Designing a minibinder against a Bacteroides DUF115 domain-containing protein

A phenylalanine sits in the middle of a long, largely hydrophobic helical face on our target, a DUF115 domain-containing protein from Bacteroides.

Target sequence: MKIIIMIQILKDYYWAFRSIFHQRSEIREYLDRYVPDHADMFTPLRQFKNKHIGQRCFIVATGPSLTIEDVSKLKNEICWSMNSGFKLINSADFHPAYYAIADGTVYQRVKEELVGHKMPPIFYNEKDIKWDIDGYVTFPLPVSVSLLLTEWQRNHLPKCLLKKRISNDVEKCIYMGDTVVNVIIQLCFYMGFKEIYLIGTDCNYFGNNKHSAVASYNNDDKLHDSPDAIYNGMISDYQCAKIEADRLGVKIYNATRGGMLEVFERVDLDEILGLK

Starting binder: SEEEQKEYGKRLTKESQKHLKGIAEDLKLLIKFGPPKDREEYKEGLAKIQSYQKFVKEQAEKLKK

Co-folded model of the target and the binder:
Amino acid sequence: MKIIIMIQILKDYYWAFRSIFHQRSEIREYLDRYVPDHADMFTPLRQFKNKHIGQRCFIVATGPSLTIEDVSKLKNEICWSMNSGFKLINSADFHPAYYAIADGTVYQRVKEELVGHKMPPIFYNEKDIKWDIDGYVTFPLPVSVSLLLTEWQRNHLPKCLLKKRISNDVEKCIYMGDTVVNVIIQLCFYMGFKEIYLIGTDCNYFGNNKHSAVASYNNDDKLHDSPDAIYNGMISDYQCAKIEADRLGVKIYNATRGGMLEVFERVDLDEILGLK
Amino acid sequence: SEEEQKEYGKRLTKESQKHLKGIAEDLKLLIKFGPPKDREEYKEGLAKIQSYQKFVKEQAEKLKK
Repeated sequence: MKIIIMIQILKDYYWAFRSIFHQRSEIREYLDRYVPDHADMFTPLRQFKNKHIGQRCFIVATGPSLTIEDVSKLKNEICWSMNSGFKLINSADFHPAYYAIADGTVYQRVKEELVGHKMPPIFYNEKDIKWDIDGYVTFPLPVSVSLLLTEWQRNHLPKCLLKKRISNDVEKCIYMGDTVVNVIIQLCFYMGFKEIYLIGTDCNYFGNNKHSAVASYNNDDKLHDSPDAIYNGMISDYQCAKIEADRLGVKIYNATRGGMLEVFERVDLDEILGLK
Repeated sequence: SEEEQKEYGKRLTKESQKHLKGIAEDLKLLIKFGPPKDREEYKEGLAKIQSYQKFVKEQAEKLKK
């Protein structure tokens, strides 16, 4: 062996670092956010920093378990809605304090309907929606390092070069994940919410689940893939969010009636609202 | 052949040195300009990259002999 084994080791190193090297332009784009900056584009985010310290909020997703009756119970709560959730505004006396749109593709589907509604602040990402949309709060995206990594590469690459799933500074980036709920959770950390309640987050992609995925168009291709892959991707994102919430002393609860999301402690919605 | 493997190894080390140099440069920029709360992680990453640079350089010298 001697040379054959050495050559195999050199090949492993070559492939491990070649993939990072060819994605350096994405790293450089991330660095540009710290040097004379595009920070003015994201200055509107700062009006929300720590705005809700110690308060609770409800993230109202659009899963099939969600009912108008349950949404109507939230009229006195700070709520987030998303994507096509505006359809509940008139039906349920629902007035969300904040709204999020997953990406530009979702925006194009809903934009004409949003114009017909009085909307709260709407959060959306920087890459798919140009800066010329008045009234929207734009958030930055991370460098997208799309790596097909072997187990060897994951063990030998520095952790700082591996794709992160949750942000520790939303003014620098927000990780989209497989659901806009993950974006909202990161914004909730930034706003200082101490308790976050999920409702309508069924996370069920087995059987009849075409409408159970509240995901951007970047995730629509996953709805045509293996249900296991879609579910595992979303669960991984939520697991990272839970780890970060724990570090921050923030409690995330699942108030969804049913569904398959078990990452967060389940609670009964009526009990939490004092309606028993 | 052994000679063919030596030439292949020389090419691998040359390209790996290029890759590692670029990655090290980026990590140095992240240490200097990146978020302060991530600085120690970037320093650990740079040290790991530098250990690989040392290894690749040593193998390149062995292949010249």

That target residue is Phe17, and the 65-residue binder lays both its helices alongside it. The structures and binding effects described here all come from prediction, with no laboratory measurement behind them. Each variant is built on, and compared with, the running best.

1. L12M is predicted to have essentially no effect on binding, so the starting design stays. In the binder's first helix, Leu12 lies against target Leu10, Lys11 and Tyr14. Methionine keeps Lys11 and Tyr14 but lets go of Leu10, and contacts gained elsewhere may offset the losses.

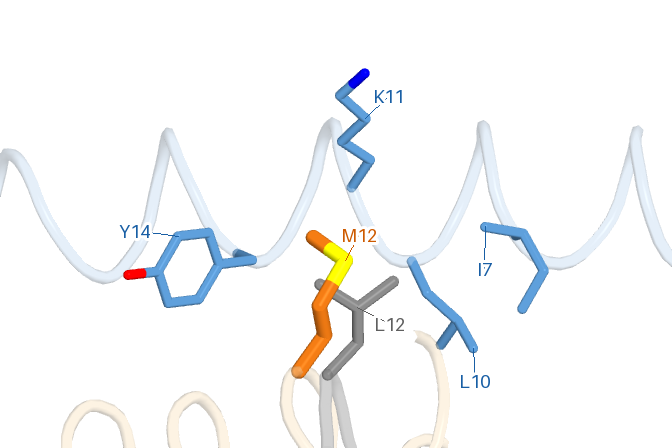
L12M beside target Leu10, Lys11 and Tyr14, with the old side chain gray, the new one orange and target residues blue. Only one of the repeated predictions is pictured each time, with dashes for its possible hydrogen bonds; only those that persist from model to model count as bonds in the text.

2. When L29M+E41D is introduced, the modelled complex is far tighter, and this becomes the running best. Binder position 29 touches target Leu31 either way. In the second helix, Glu41 hydrogen-bonds to the backbone of target Cys160, whereas the shorter aspartate forms salt bridges with target Lys163 and Arg165. Charge pairing is a plausible explanation, but neither swap is tested alone.

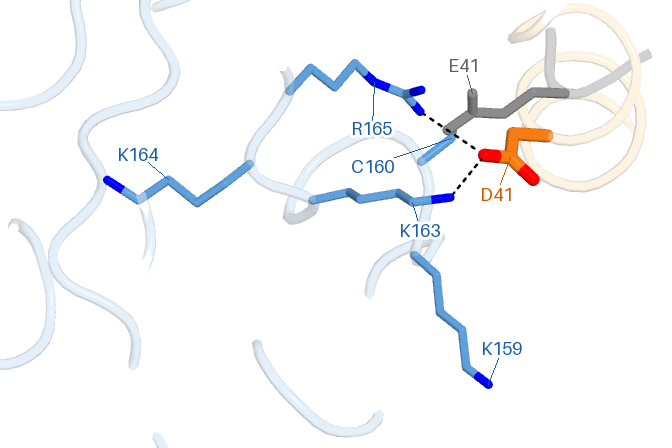
E41D with target Cys160, Lys163 and Arg165.

3. The E15Q variant's predicted affinity seems about the same as that of the running best, and the swap is dropped. Glutamate and glutamine both rest against target Tyr14, suggesting that this first-helix contact does not need the charge.

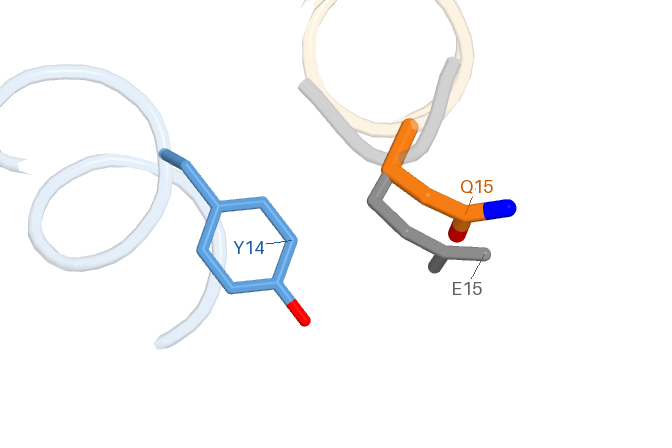
E15Q beside target Tyr14.

4. I49F is computed to be unfavorable and is left behind. Binder Ile49, in the second helix, meets target Phe17 and Pro158, and phenylalanine also reaches Ile20. However, binder Lys18 loses target Phe21 and binder Tyr42 loses target Arg165, so the larger ring may nudge the helices out of position.

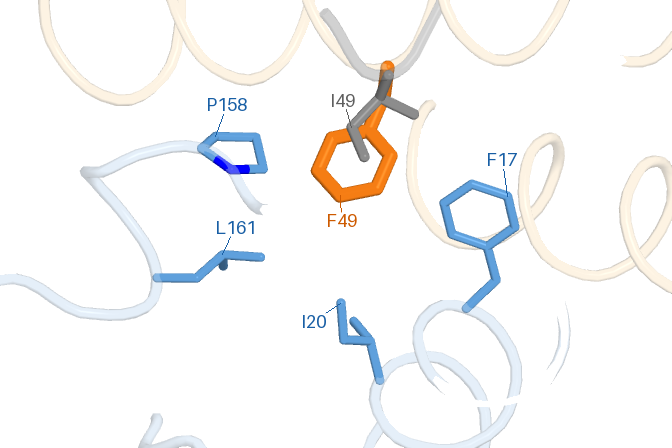
I49F among target Phe17, Ile20, Pro158 and Leu161.

5. With D38N, the predicted complex is tighter, giving a new running best. Early in the second helix, binder Asp38 pairs with target Arg165, while the neutral asparagine lies against target Lys172. Binder Asp41 also trades its partners for Lys172, and binder Lys37 gains a salt bridge to target Asp169. Binder Leu27 and Leu30 pick up target Leu161 and Val143, respectively. Removing a charge apparently lets this end settle differently.

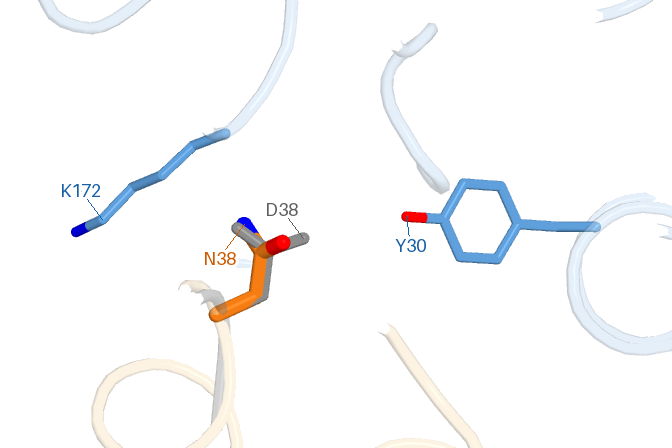
D38N near target Tyr30 and Lys172, with the old binder laid onto the new pose.

6. The K6Y+G9Y variant's computed affinity appears far lower, so it is discarded. Binder position 6 keeps its contact with target Ile3. Binder Gly9 only grazes target Ile7 and Leu10, while tyrosine engages both, along with Ile3 and Met6. Meanwhile, binder Leu63 loses target Met6. Added bulk on the first helix may displace the second, though the swaps cannot be judged separately.

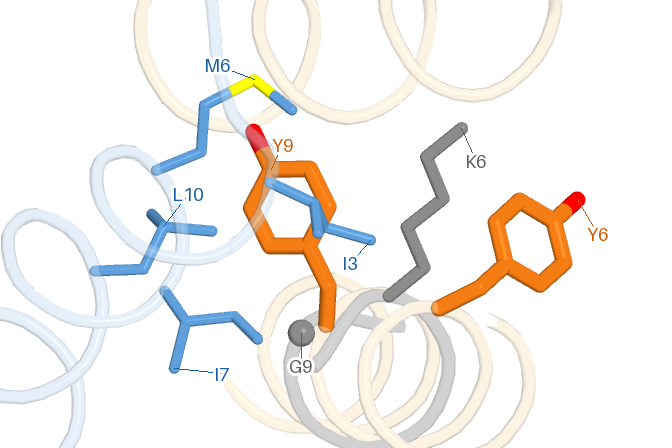
K6Y+G9Y with target Ile3, Met6, Ile7 and Leu10.

7. For K37M, the prediction is strongly unfavorable, and lysine stays. Although close to target Lys49, binder Lys37 forms salt bridges with Asp169 and Glu171 in a target loop. Methionine lies instead along target Ile166, Ser167 and Asn168, and binder Asn38 and Asp41 both lose target Lys172. The positive charge probably holds this polar network together.

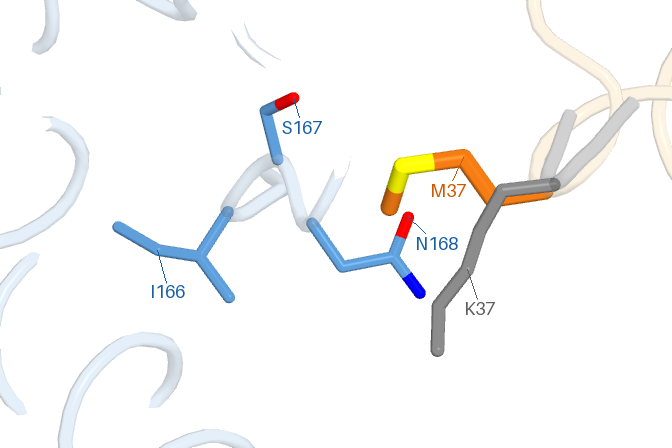
K37M near target Ile166, Ser167 and Asn168, with the old binder superimposed on the new pose.

8. When K6E+Q59Y goes in, the modelled complex is far weaker, and neither swap is kept. Binder Lys6 touches target Ile3, but glutamate finds no lasting partner. At binder position 59, tyrosine retains target Met6 and Leu10, adding Ile9 and a hydrogen bond to the Met6 backbone. Binder Thr13, Tyr42 and Lys48 lose contacts elsewhere. Either swap, or both, could be responsible.

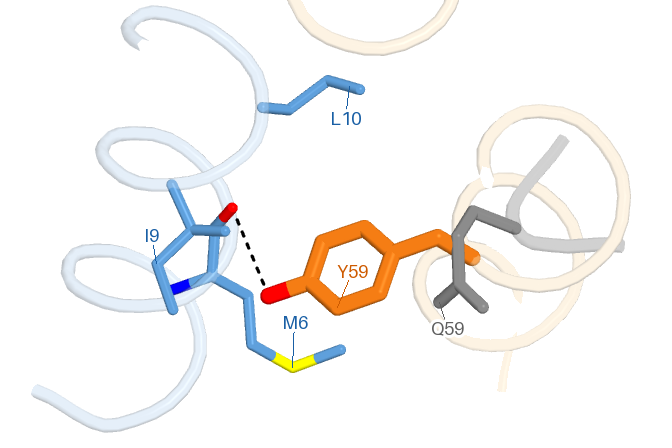
Q59Y with target Met6, Ile9 and Leu10.

9. The I23P variant's expected affinity looks far lower, leaving the running best unchanged. Binder Ile23 covers target Phe17 and Ile20. The variant cannot be placed reliably, so its contacts are unknown. Proline lacks a backbone amide hydrogen and may disturb the first helix as well as the hydrophobic fit.

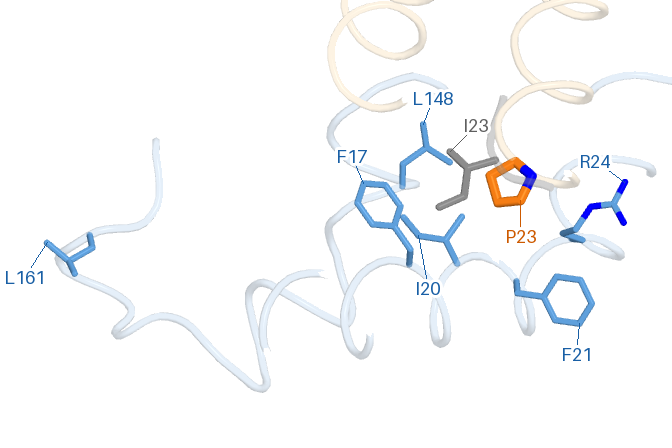
I23P with target Phe17, Ile20, Phe21 and Arg24.

10. L20V comes out strongly unfavorable in the prediction and is set aside. Both leucine and valine touch target Phe17 from the first helix, so the contacts alone do not explain the drop. Valine, shorter and branched near the backbone, may fit the ring less closely.

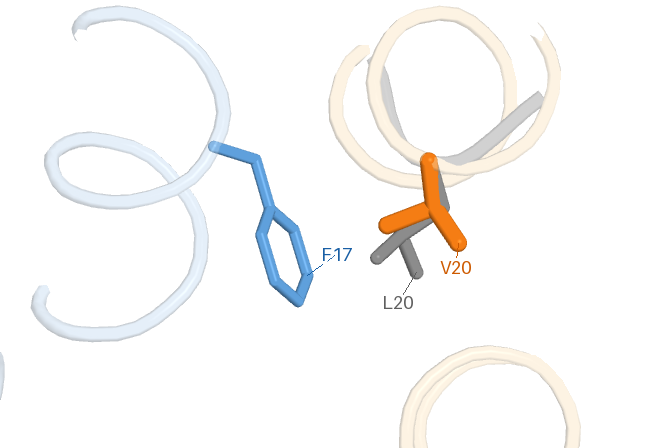
L20V beside target Phe17.

11. With L20W in place, the computed complex is far weaker, so leucine remains. Binder Leu20 sits against target Phe17, whereas the tryptophan variant has no trustworthy placement. Taken with valine, this suggests that the position needs leucine's size and shape beyond simple hydrophobicity.

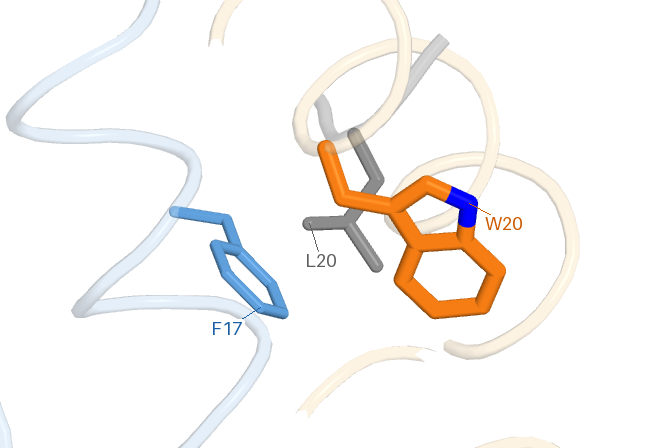
L20W beside target Phe17.

12. The K62F variant's predicted affinity is seemingly unchanged, and it is not carried forward. Near the binder's C-terminus, Lys62 only brushes target Met6. Phenylalanine makes fuller contact, while binder Tyr42 loses target Val143, with no apparent net benefit.

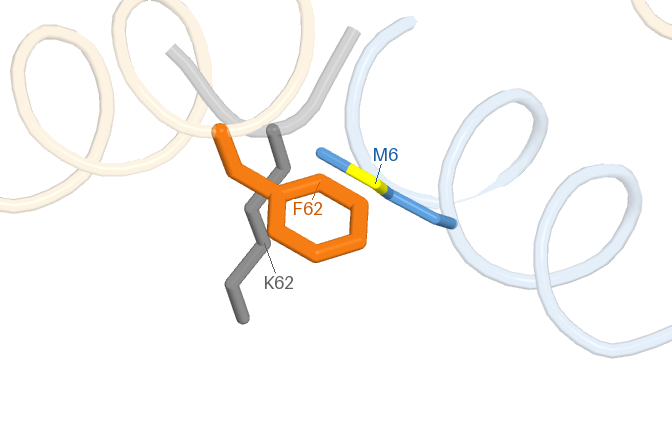
K62F beside target Met6.

13. L63Q is modelled as strongly unfavorable and is rejected. Binder Leu63 rests on target Met6 at the end of the second helix. The variant's placement is uncertain, but a polar amide plausibly makes a poor substitute in this hydrophobic contact.

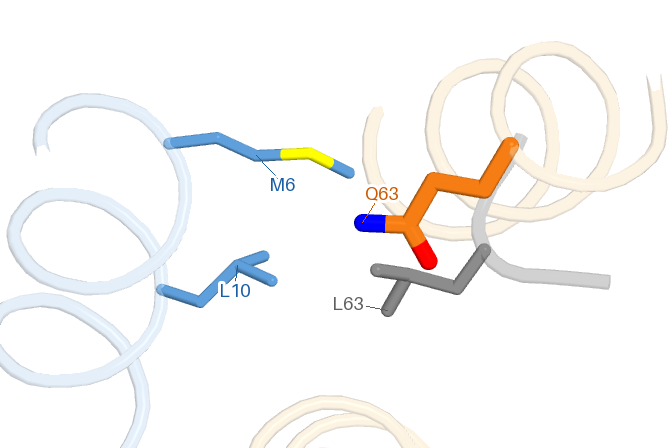
L63Q near target Met6 and Leu10, with the variant laid onto the earlier design's pose.

14. When K37H+K48S is introduced, the predicted complex is far weaker, and the running best stands. Binder His37 hydrogen-bonds to target Asn168 in place of lysine's salt bridges to Asp169 and Glu171. Binder Lys48 runs along target His156, Leu157 and Pro158, whereas serine scarcely reaches Pro158. Binder Asp41 returns to target Lys163 and Arg165. Losing the charge at 37 echoes K37M, though the shorter side chain at 48 may also contribute.

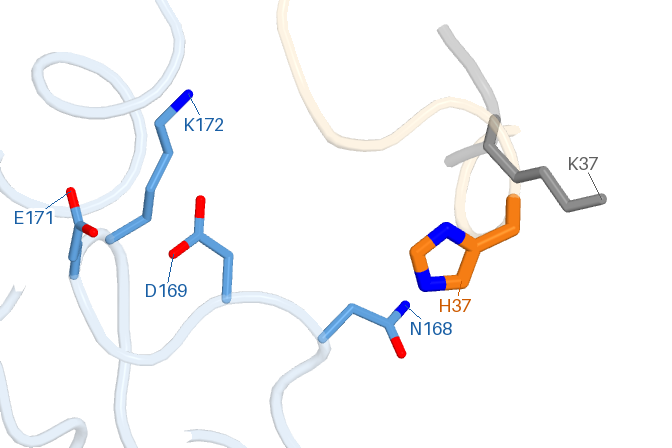
K37H with target Asn168, Asp169, Glu171 and Lys172.

15. The D41I variant's modelled affinity appears far lower, so aspartate is retained. Binder Asp41 pairs with target Lys172, while isoleucine makes no consistent contact. First-helix contacts with target Phe17, Phe21 and Leu161 also slip, suggesting that the salt bridge helps seat the whole binder.

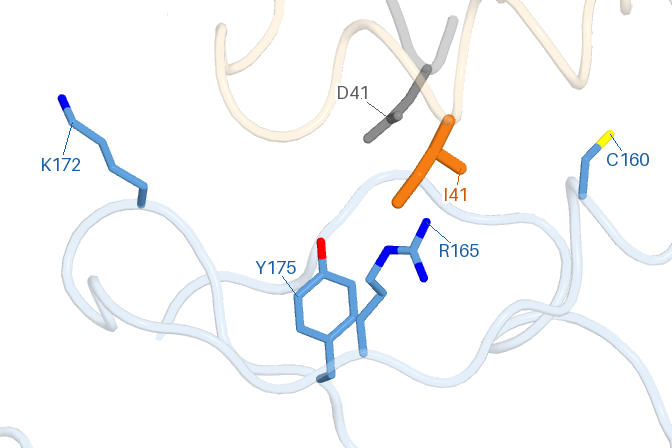
D41I with target Cys160, Arg165, Lys172 and Tyr175.

16. H19W+I23F is predicted to be strongly unfavorable and is not adopted. Binder His19 nestles among target Tyr14, Phe17, Arg18 and Phe21, with binder Ile23 a turn away against target Phe17 and Ile20. No dependable arrangement emerges for the variant. Larger rings may overcrowd this patch, but their separate effects are unknown.

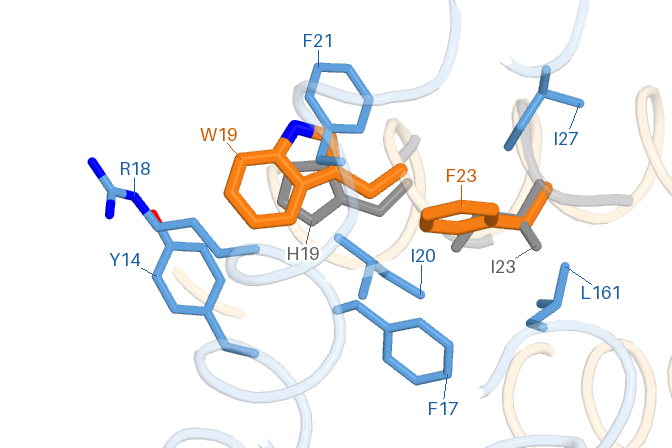
H19W+I23F with target Tyr14, Phe17, Arg18, Ile20 and Phe21.

The best design overall is variant 5, carrying L29M+D38N+E41D, and it is predicted to bind far better than the start, with a confidently modelled interface.

Final binder: SEEEQKEYGKRLTKESQKHLKGIAEDLKMLIKFGPPKNREDYKEGLAKIQSYQKFVKEQAEKLKK

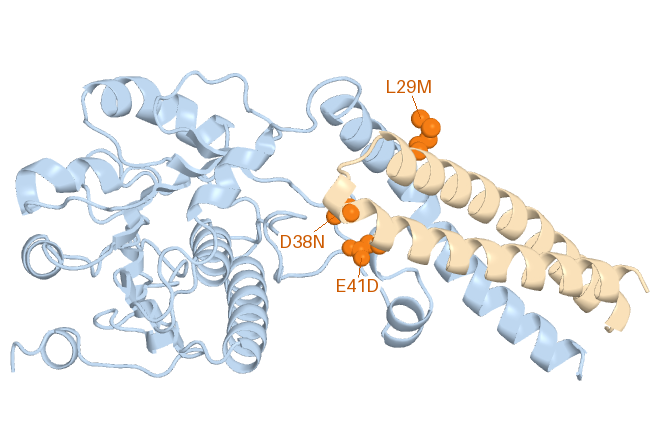
The whole final complex, with the target pale blue, the binder pale orange and the L29M+D38N+E41D side chains as orange spheres.

For this target, the predictions favor closely fitted, moderately sized side chains around its Phe17, supplied by binder His19, Leu20 and Ile23, with Ile49 nearby. Binder Tyr52 also meets that ring, and binder Asp26 pairs with target Arg24, though neither is varied. At one end, they favor hydrophobic binder Leu63 against target Met6. At the other, they favor a polar set on the binder: positive Lys37 facing target Asp169 and Glu171, with neutral Asn38 and negative Asp41 facing target Lys172.

Binder positions 12, 15 and 62 tolerate the swaps tried, without predicted gain. The predictions argue against bigger rings around target Phe17, valine at binder position 20, proline at 23, glutamine at 63 and loss of charge at 37 or 41. They also disfavor the paired swaps that put tyrosine at 9 or 59, where extra local contact comes with losses elsewhere in the interface.